Client: The target is the hydrogenase maturation nickel metallochaperone HypA, from bacteria.
Target sequence: MHELSLVLDVIRQVEALARQRGAQRVTSIKLRLGPHAHLSASHLRDLFPLIARGTMAEGARVDIDVRVDPDDPYAHDVLLESVEMEL
Starting nanobody, the first working design: EVQLVESGGGLVQPGGSLRLSCAASGFSTSGYSMAWFRQAPGKEREFVAESKGPRRLVYGASVVGRFTMSRDDSKNTVYLQMNSLRAEDTAVYYCAAGPKGTPRDDLEYWGQGTLVTVSS

A model of the two together, with the target as the first chain:
Amino acid sequence: MHELSLVLDVIRQVEALARQRGAQRVTSIKLRLGPHAHLSASHLRDLFPLIARGTMAEGARVDIDVRVDPDDPYAHDVLLESVEMEL
Amino acid sequence: EVQLVESGGGLVQPGGSLRLSCAASGFSTSGYSMAWFRQAPGKEREFVAESKGPRRLVYGASVVGRFTMSRDDSKNTVYLQMNSLRAEDTAVYYCAAGPKGTPRDDLEYWGQGTLVTVSS
């Protein structure tokens, strides 16, 4: 799985949502990292601010919830859990 | 006495729309965080949307782009506009509230819920 393309897809998704809502910026996103994901939470935190530069998500806080729940359907991916916006 | 009363639920076809309302009494919504949650049969309660203040909105990823939360503090009411409804949106929808700054997992006031059924 390619970390750069994952972060780009998240940012594109949250920008589209912010524009649809008429928001001025994205202030926070929460991501869920599955127990078997091949991504590092620390690497995501390092990449996100670099890729978000110049976008509506610039400066947004990234909260990563690393799940250990065995009843999670074992998502091997990074999931967007929530988006906070300022109108 | 604090009350939250949801309304606007009903039966709707896939692709349809509904608008839910939550009328608050016993407090002023202008000083409160307001939220929508939902619970489908046999599933855990799921966060839908939150208004932390008049210009700060949070959406759960499963509904973002399709649902819009708004508030009208002059009417002490919050709304959830639900568009492009799917069978997966079938649930009892609850309004919840707590003082500004209360985490959404700790909101202390809850309505009785309004049922939304999305079915052909």
Structures and binding effects alike come from a prediction model; none has been measured in a laboratory.

Client: Step 1 is the mutation Y59H. What does Y59 do, and in which direction does binding to the target change?

Consultant: Counting straight along the chain, Y59 sits in the nanobody's CDR2. Its side chain rests against the target's R21, and its backbone hydrogen-bonds with the backbone of the target's V83. Predicted direction: downward, by a large margin. The model can't place H59 with any confidence, so there are no new contacts to compare. One plausible reason is that histidine is more polar than tyrosine and can carry a positive charge, which would sit poorly near R21. The working design is unchanged.

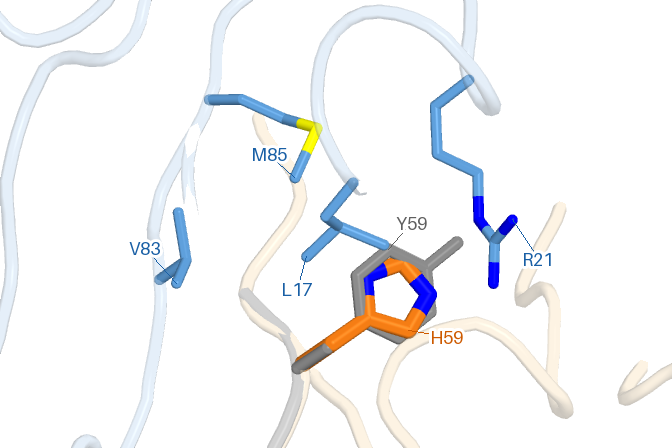
Y59H, with the old side chain in gray, the new one in orange and the target's L17, R21, V83 and M85 in blue. Here and below, any dashes link polar atoms that lie close in one sampled model; only those that persist from model to model count as bonds in the text.

Client: Step 2 is R55A, also in CDR2. Is the variant a poorer binder than the working design?

Consultant: R55 meets the end of the target chain: its backbone pairs with the backbone of the target's L87, and its side chain lies against that same leucine. Yes, a poorer binder by prediction, plainly though not drastically. Again the model gives no trustworthy placement for the new residue. Alanine still has a backbone to offer, but it has lost nearly all of arginine's length and its charge, so the likely cost is the side chain's cover over L87. R55 stays.

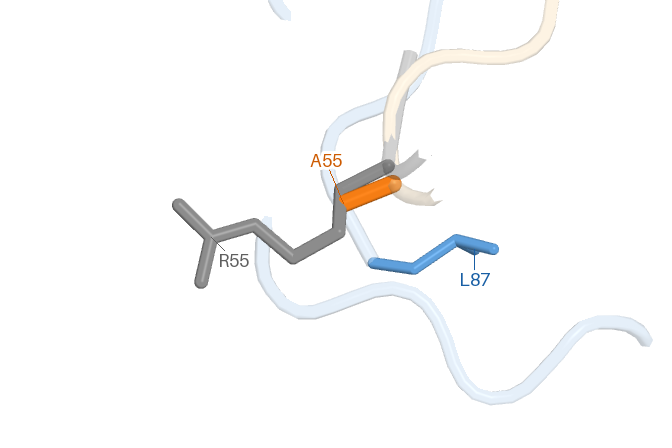
R55A beside the target's L87.

Client: Step 3 moves to CDR3 with D106E. Is this variant worse at binding than the working design?

Consultant: D106 has no lasting contact with the target. No, the two are predicted to be about equivalent. E106 doesn't reach the target either. The mutation keeps the negative charge and adds a little length, in a place where the target seems not to notice. It isn't carried forward.

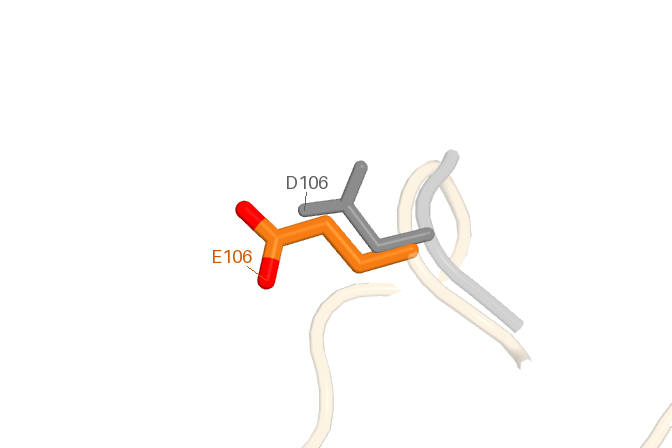
D106E, with no target residue close enough to be drawn.

Client: Step 4 returns to CDR2 with V58E. Which way does binding go?

Consultant: V58 is a small greasy side chain leaning on the target's E84. Upward, the model predicts, by a clear step. E58 hydrogen-bonds to the target's S82 and lies along S82, V83 and E84. Nearby, the binder's R56 now reaches the target's T27 and E84, while K52 gives up its packing against E84. The likely gain is polarity: glutamate can hydrogen-bond with a serine, and valine's side chain can't. That appears to outweigh having two negative charges, E58 and the target's E84, close together. V58E joins the working design.

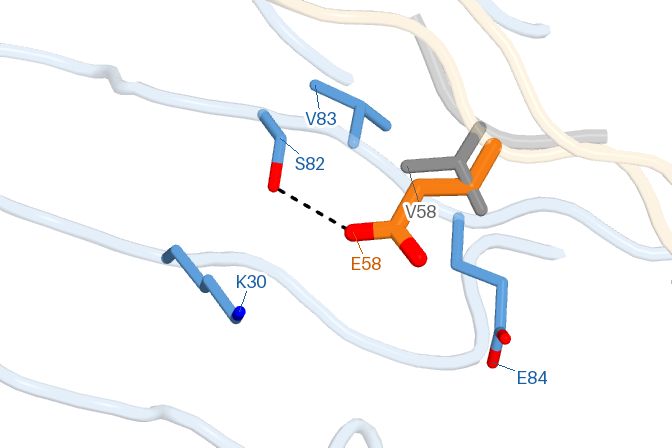
V58E with the target's K30, S82, V83 and E84.

Client: Step 5 is D106E again, now on the design carrying V58E. Is it a poorer binder than the working design?

Consultant: D106 is still out of touch with the target. No, it is predicted to be an equivalent binder, near enough. E106 finds no partner on the target, so a like-for-like swap of acids has nothing there to gain or lose. The working design keeps D106.

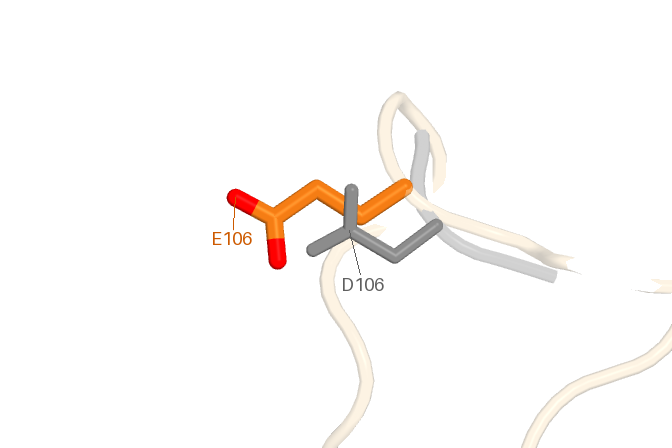
D106E on the design with V58E, with no target residue near enough to be drawn.

Client: Step 6 makes three mutations together: P54R, R55W and L57M. Is the result worse at binding than the working design?

Consultant: All three sit in CDR2 near the target's L87. P54 only grazes it, R55 pairs with it backbone to backbone, and L57 packs against it while its own backbone bonds with that of the target's M85. Yes, it is predicted to be much worse. None of the three new residues is placed reliably. The group changes size and charge all around L87, which may be more than this contact tolerates, but nothing here says which mutation does the harm. All three are dropped.

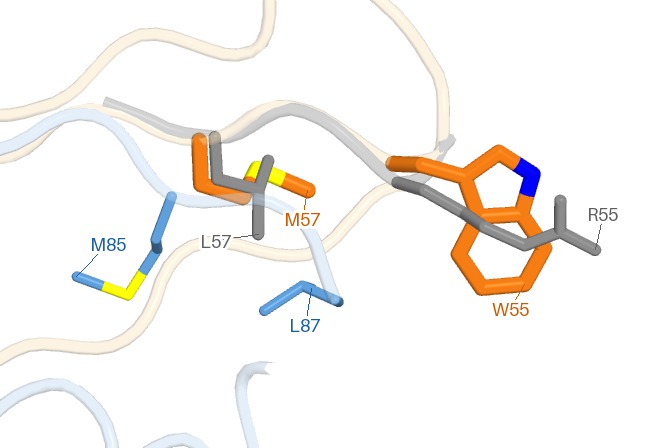
R55W and L57M with the target's M85 and L87.

Client: Step 7 is another trio: L57T, E58Y and Y59W. In which direction does binding change?

Consultant: L57 still holds the target's M85 and L87 as before. E58 has its hydrogen bond to the target's S82 and its packing along S82, V83 and E84. Y59 is now listed only for its backbone pairing with the target's V83. Downward, by a large predicted margin, and the new contacts can't be read because the model is unsure of the pose. Threonine offers L87 less greasy surface than leucine, and tyrosine lacks glutamate's charge, so either could contribute. The trio alone can't separate them. The working design stands.

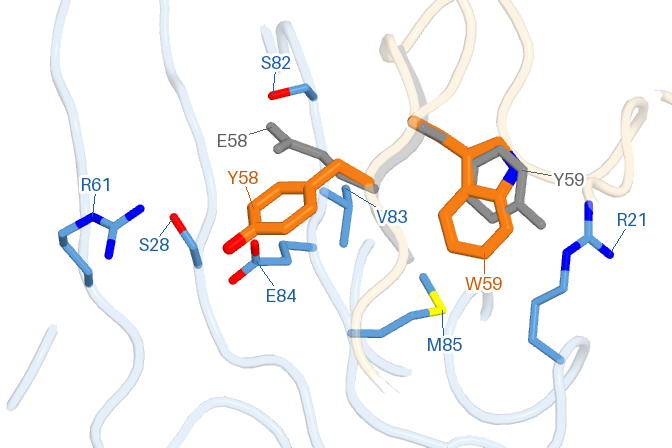
E58Y and Y59W laid onto the earlier design's pose, with the target's R21, S28, R61, S82, V83, E84 and M85.

Client: Step 8 combines R55K, R56L and Y59R. Is this a poorer binder than the working design?

Consultant: R55 and Y59 contribute backbone pairings, with the target's L87 and V83 respectively. R56 does more with its side chain: it forms a salt bridge with the target's E84 and touches T27, despite having the target's positively charged R25 nearby. Yes, a far poorer binder by prediction, again without a dependable pose. Leucine can't replace R56's salt bridge, which may be part of the loss, but the blame can't be divided among three simultaneous changes. None is kept.

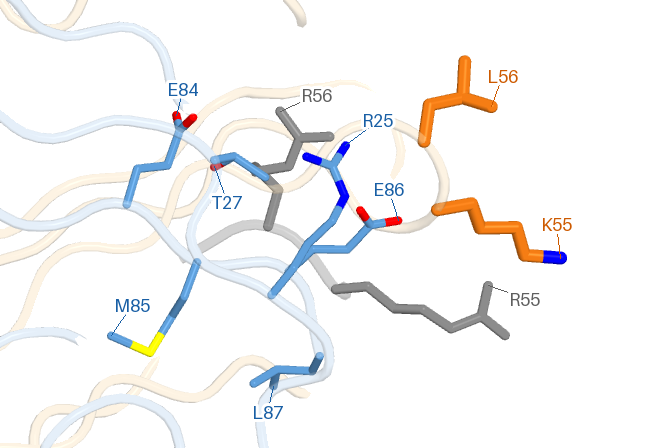
R55K and R56L laid onto the earlier design's pose, with the target's R25, T27, E84, M85, E86 and L87.

Client: Step 9 tests E58Y on its own. Is it worse at binding than the working design?

Consultant: E58 is the residue that hydrogen-bonds to the target's S82 and lies over S82, V83 and E84. Yes, it is worse, and the predicted drop is large. The model can't settle where Y58 goes. Tyrosine is bulky, rigid and uncharged where glutamate is slim and flexible, which probably suits this strip badly. This also sheds light on step 7: E58Y alone is enough for a large predicted loss, though the other two mutations there may still matter. E58 stays.

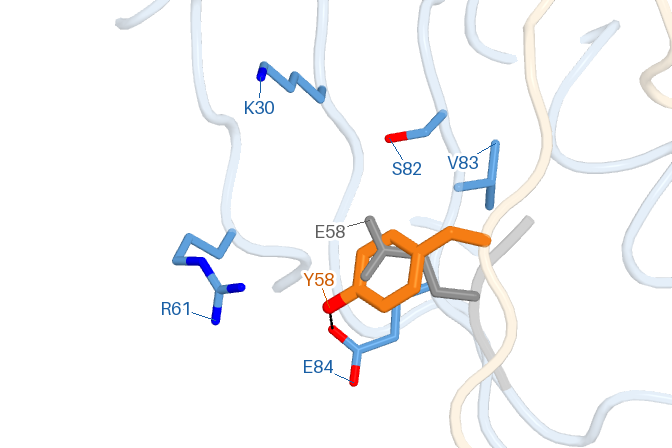
E58Y with the target's K30, R61, S82, V83 and E84.

Client: Step 10 is R56Y. Which way does binding move?

Consultant: R56 bridges to the target's E84 and also touches T27, with the target's R25 close by. Downward, the model predicts, plainly but not hugely. This time the pose is readable: Y56 leaves T27 and E84 and settles against the target's E86, and the binder's R55 leans on E86 too. The probable cost is the charge pairing, since a neutral tyrosine can't form a salt bridge with E84. R56 is retained.

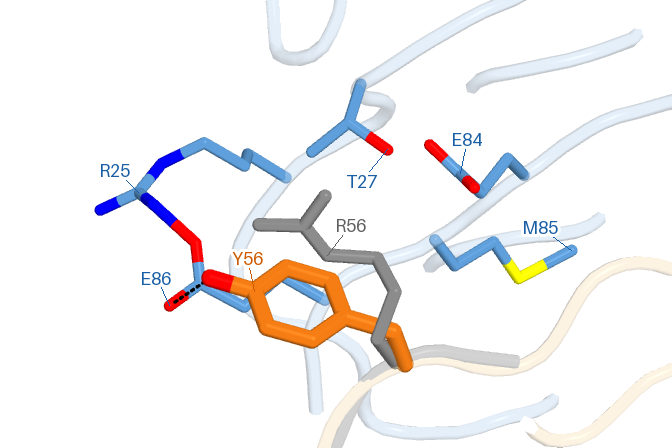
R56Y with the target's R25, T27, E84, M85 and E86.

Client: Step 11 is L57Y. Is the variant a poorer binder than the working design?

Consultant: L57 pairs backbone to backbone with the target's M85 and packs against L87. No, it is predicted to be a better binder, by a clear step. Y57 keeps both contacts. Around the target's R21, the binder's Y59 gains a hydrogen bond, T68 moves into contact, and a backbone hydrogen bond passes from F67 to M69. Tyrosine's larger aromatic face may cover L87 better, though the changes around R21 could contribute as well. L57Y is carried forward beside V58E.

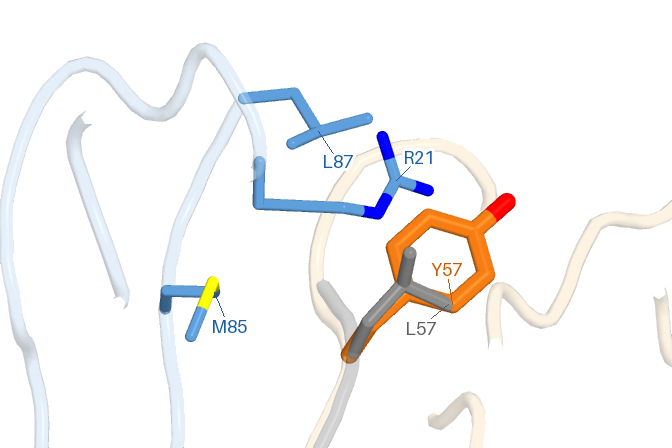
L57Y with the target's R21, M85 and L87.

Client: Step 12 is E58I on that design. Is it worse at binding than the working design?

Consultant: E58 now has a salt bridge with the target's K30 as well as its hydrogen bond to S82, and it still lies along S82, V83 and E84, close to E84's matching charge. Yes, it is predicted to be much worse. I58 rests on V83 and E84 only, and the binder's R56 loses its touch on T27 and E84. Isoleucine's side chain can neither hydrogen-bond nor pair charges, so the polar contacts with S82 and K30 go unreplaced. E58 remains.

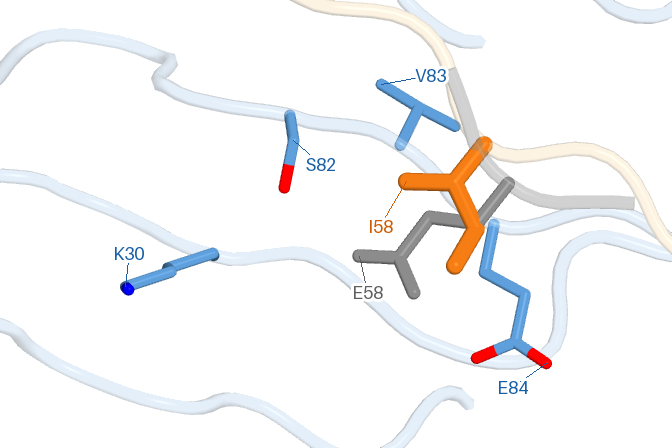
E58I with the target's K30, S82, V83 and E84.

Client: Step 13 is Y59V. In which direction does binding change?

Consultant: Y59 hydrogen-bonds to the target's R21, packs against M85 and pairs with V83 through its backbone. No directional change is predicted, or too little to call. V59 keeps only the backbone pairing with V83. That suggests the backbone contact matters more than the tyrosine side chain, although the contacts don't explain why losing the other two costs so little. The working design keeps Y59.

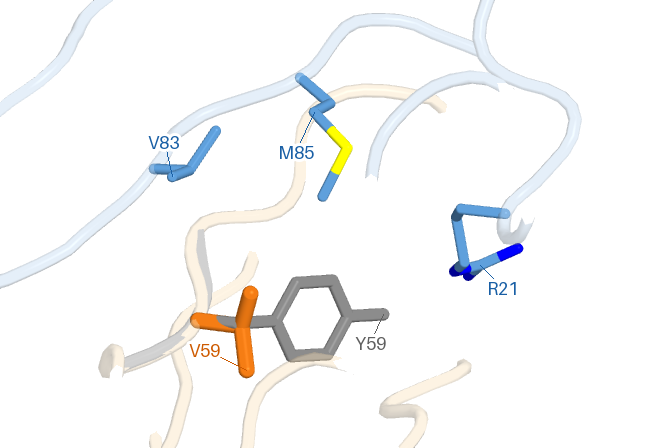
Y59V with the target's R21, V83 and M85.

Client: Step 14 groups R56K, E58D and Y59Q. Is this a poorer binder than the working design?

Consultant: R56 touches the target's T27 and E84, E58 holds K30 and S82, and Y59 holds R21, V83 and M85. Yes, a far poorer binder by prediction. K56 reaches only E84. D58 still hydrogen-bonds to S82, and its side chain also bonds to the backbone of V83 and E84, but the bridge to K30 is gone. Q59 keeps V83 and M85 and loses R21. Aspartate is shorter than glutamate, which may explain the lost bridge, but the three effects can't be told apart. All are set aside.

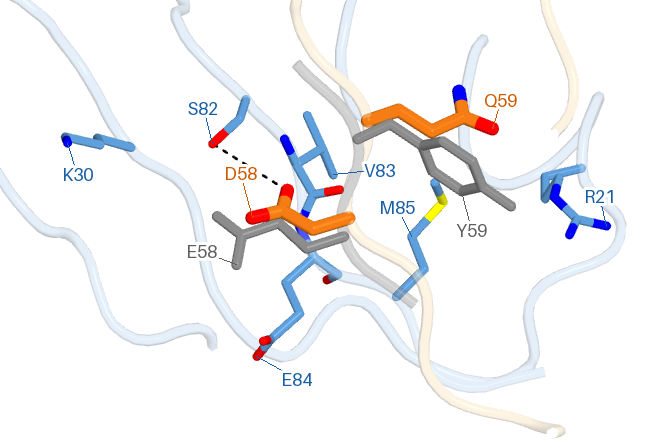
E58D and Y59Q with the target's R21, K30, S82, V83, E84 and M85.

Client: Step 15 groups E50R, R56I and E58R. Is the variant worse at binding than the working design?

Consultant: E50 has no lasting contact with the target. R56 touches T27 and E84, and E58 has its bridge to K30 and its bond to S82, beside the like-charged E84. No, it is predicted to be better, clearly so. R50 still touches nothing on the target. I56 lies against E84 and E86. R58 hydrogen-bonds to S28 and S82 and covers S82, V83 and E84. A positive charge should suit E84 better than a negative one did, which may help at position 58, but no single mutation can claim the gain. All three are carried forward, with R58 replacing E58.

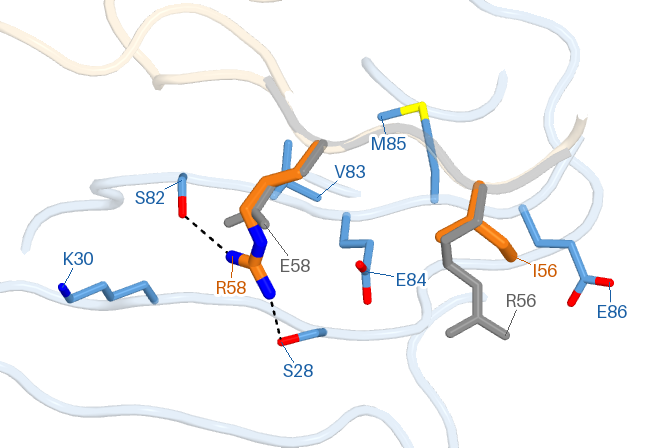
R56I and E58R with the target's S28, K30, S82, V83, E84, M85 and E86.

Client: Step 16 is D106E on this latest design. Which way does binding go?

Consultant: D106 remains clear of the target. No directional change is predicted. E106 makes no contact either, as on the two earlier backgrounds, so the same charge at nearly the same size again makes no visible difference. D106 stays.

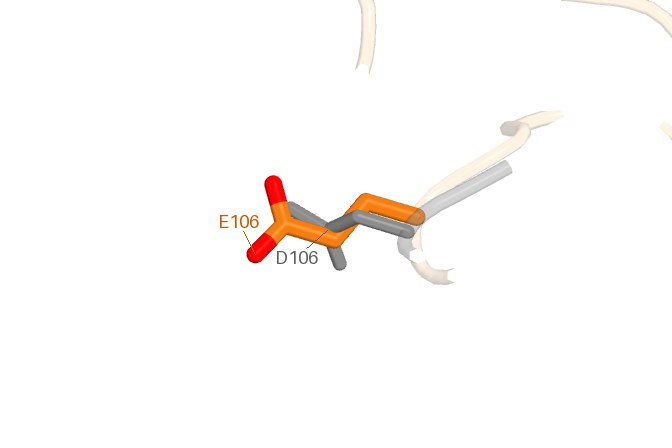
D106E on the latest design, with no target residue close enough to be drawn.

Client: Which design is best overall, and how does it compare with the start?

Consultant: The one from step 15, predicted to bind far better than the start, with a confidently modelled interface. It differs by E50R, R56I, L57Y and V58R.
Final sequence: EVQLVESGGGLVQPGGSLRLSCAASGFSTSGYSMAWFRQAPGKEREFVARSKGPRIYRYGASVVGRFTMSRDDSKNTVYLQMNSLRAEDTAVYYCAAGPKGTPRDDLEYWGQGTLVTVSS

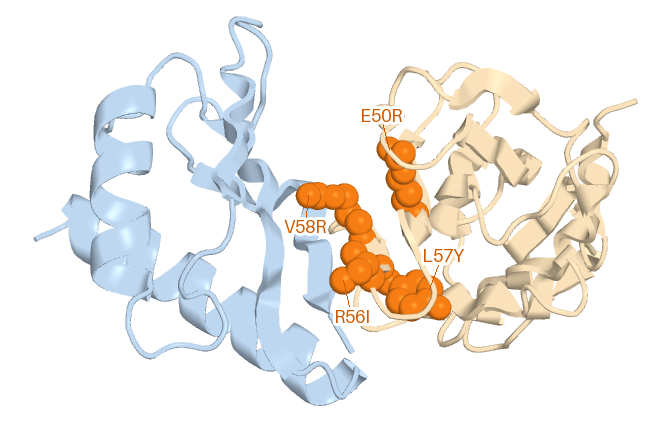
The whole final complex, target in pale blue and binder in pale orange, with the side chains that differ from the start as orange spheres.

Client: What does this target want from a binder?

Consultant: The predictions favor a CDR2 that runs along the target's 82 to 87 stretch, with backbone pairings to V83, M85 and L87. Position 58 is the most sensitive. It favors a long, charged side chain that can hydrogen-bond to S82: glutamate beats valine, and arginine sits in the best design, though it arrived with two other changes. Tyrosine and isoleucine are each strongly disfavored there, and aspartate appears only in a failed group.

Position 57 favors a broad hydrophobic surface against L87, with tyrosine ahead of leucine. Position 55 favors arginine over alanine, and in the final model R55 also forms a salt bridge with the target's E86. Position 56 depends on its neighbors: tyrosine is worse than arginine beside E58, while isoleucine is accepted alongside R58. At position 59 the backbone pairing seems to count most. Valine is tolerated in a later design, but histidine is strongly disfavored in the starting one.

Some contacts were never varied, so keeping them is only the cautious choice: K52's salt bridge with E84, and the framework contacts of A61, V64, G65, T68 and M69 with the target's L80, E81, L17, Q20 and R21. Position 106 offers little, at least for swapping one acid for another. What to avoid, on these predictions, is a bulky aromatic or purely greasy side chain at 58, a shortened one at 55, and several CDR2 changes at once, which usually fail and hide the cause.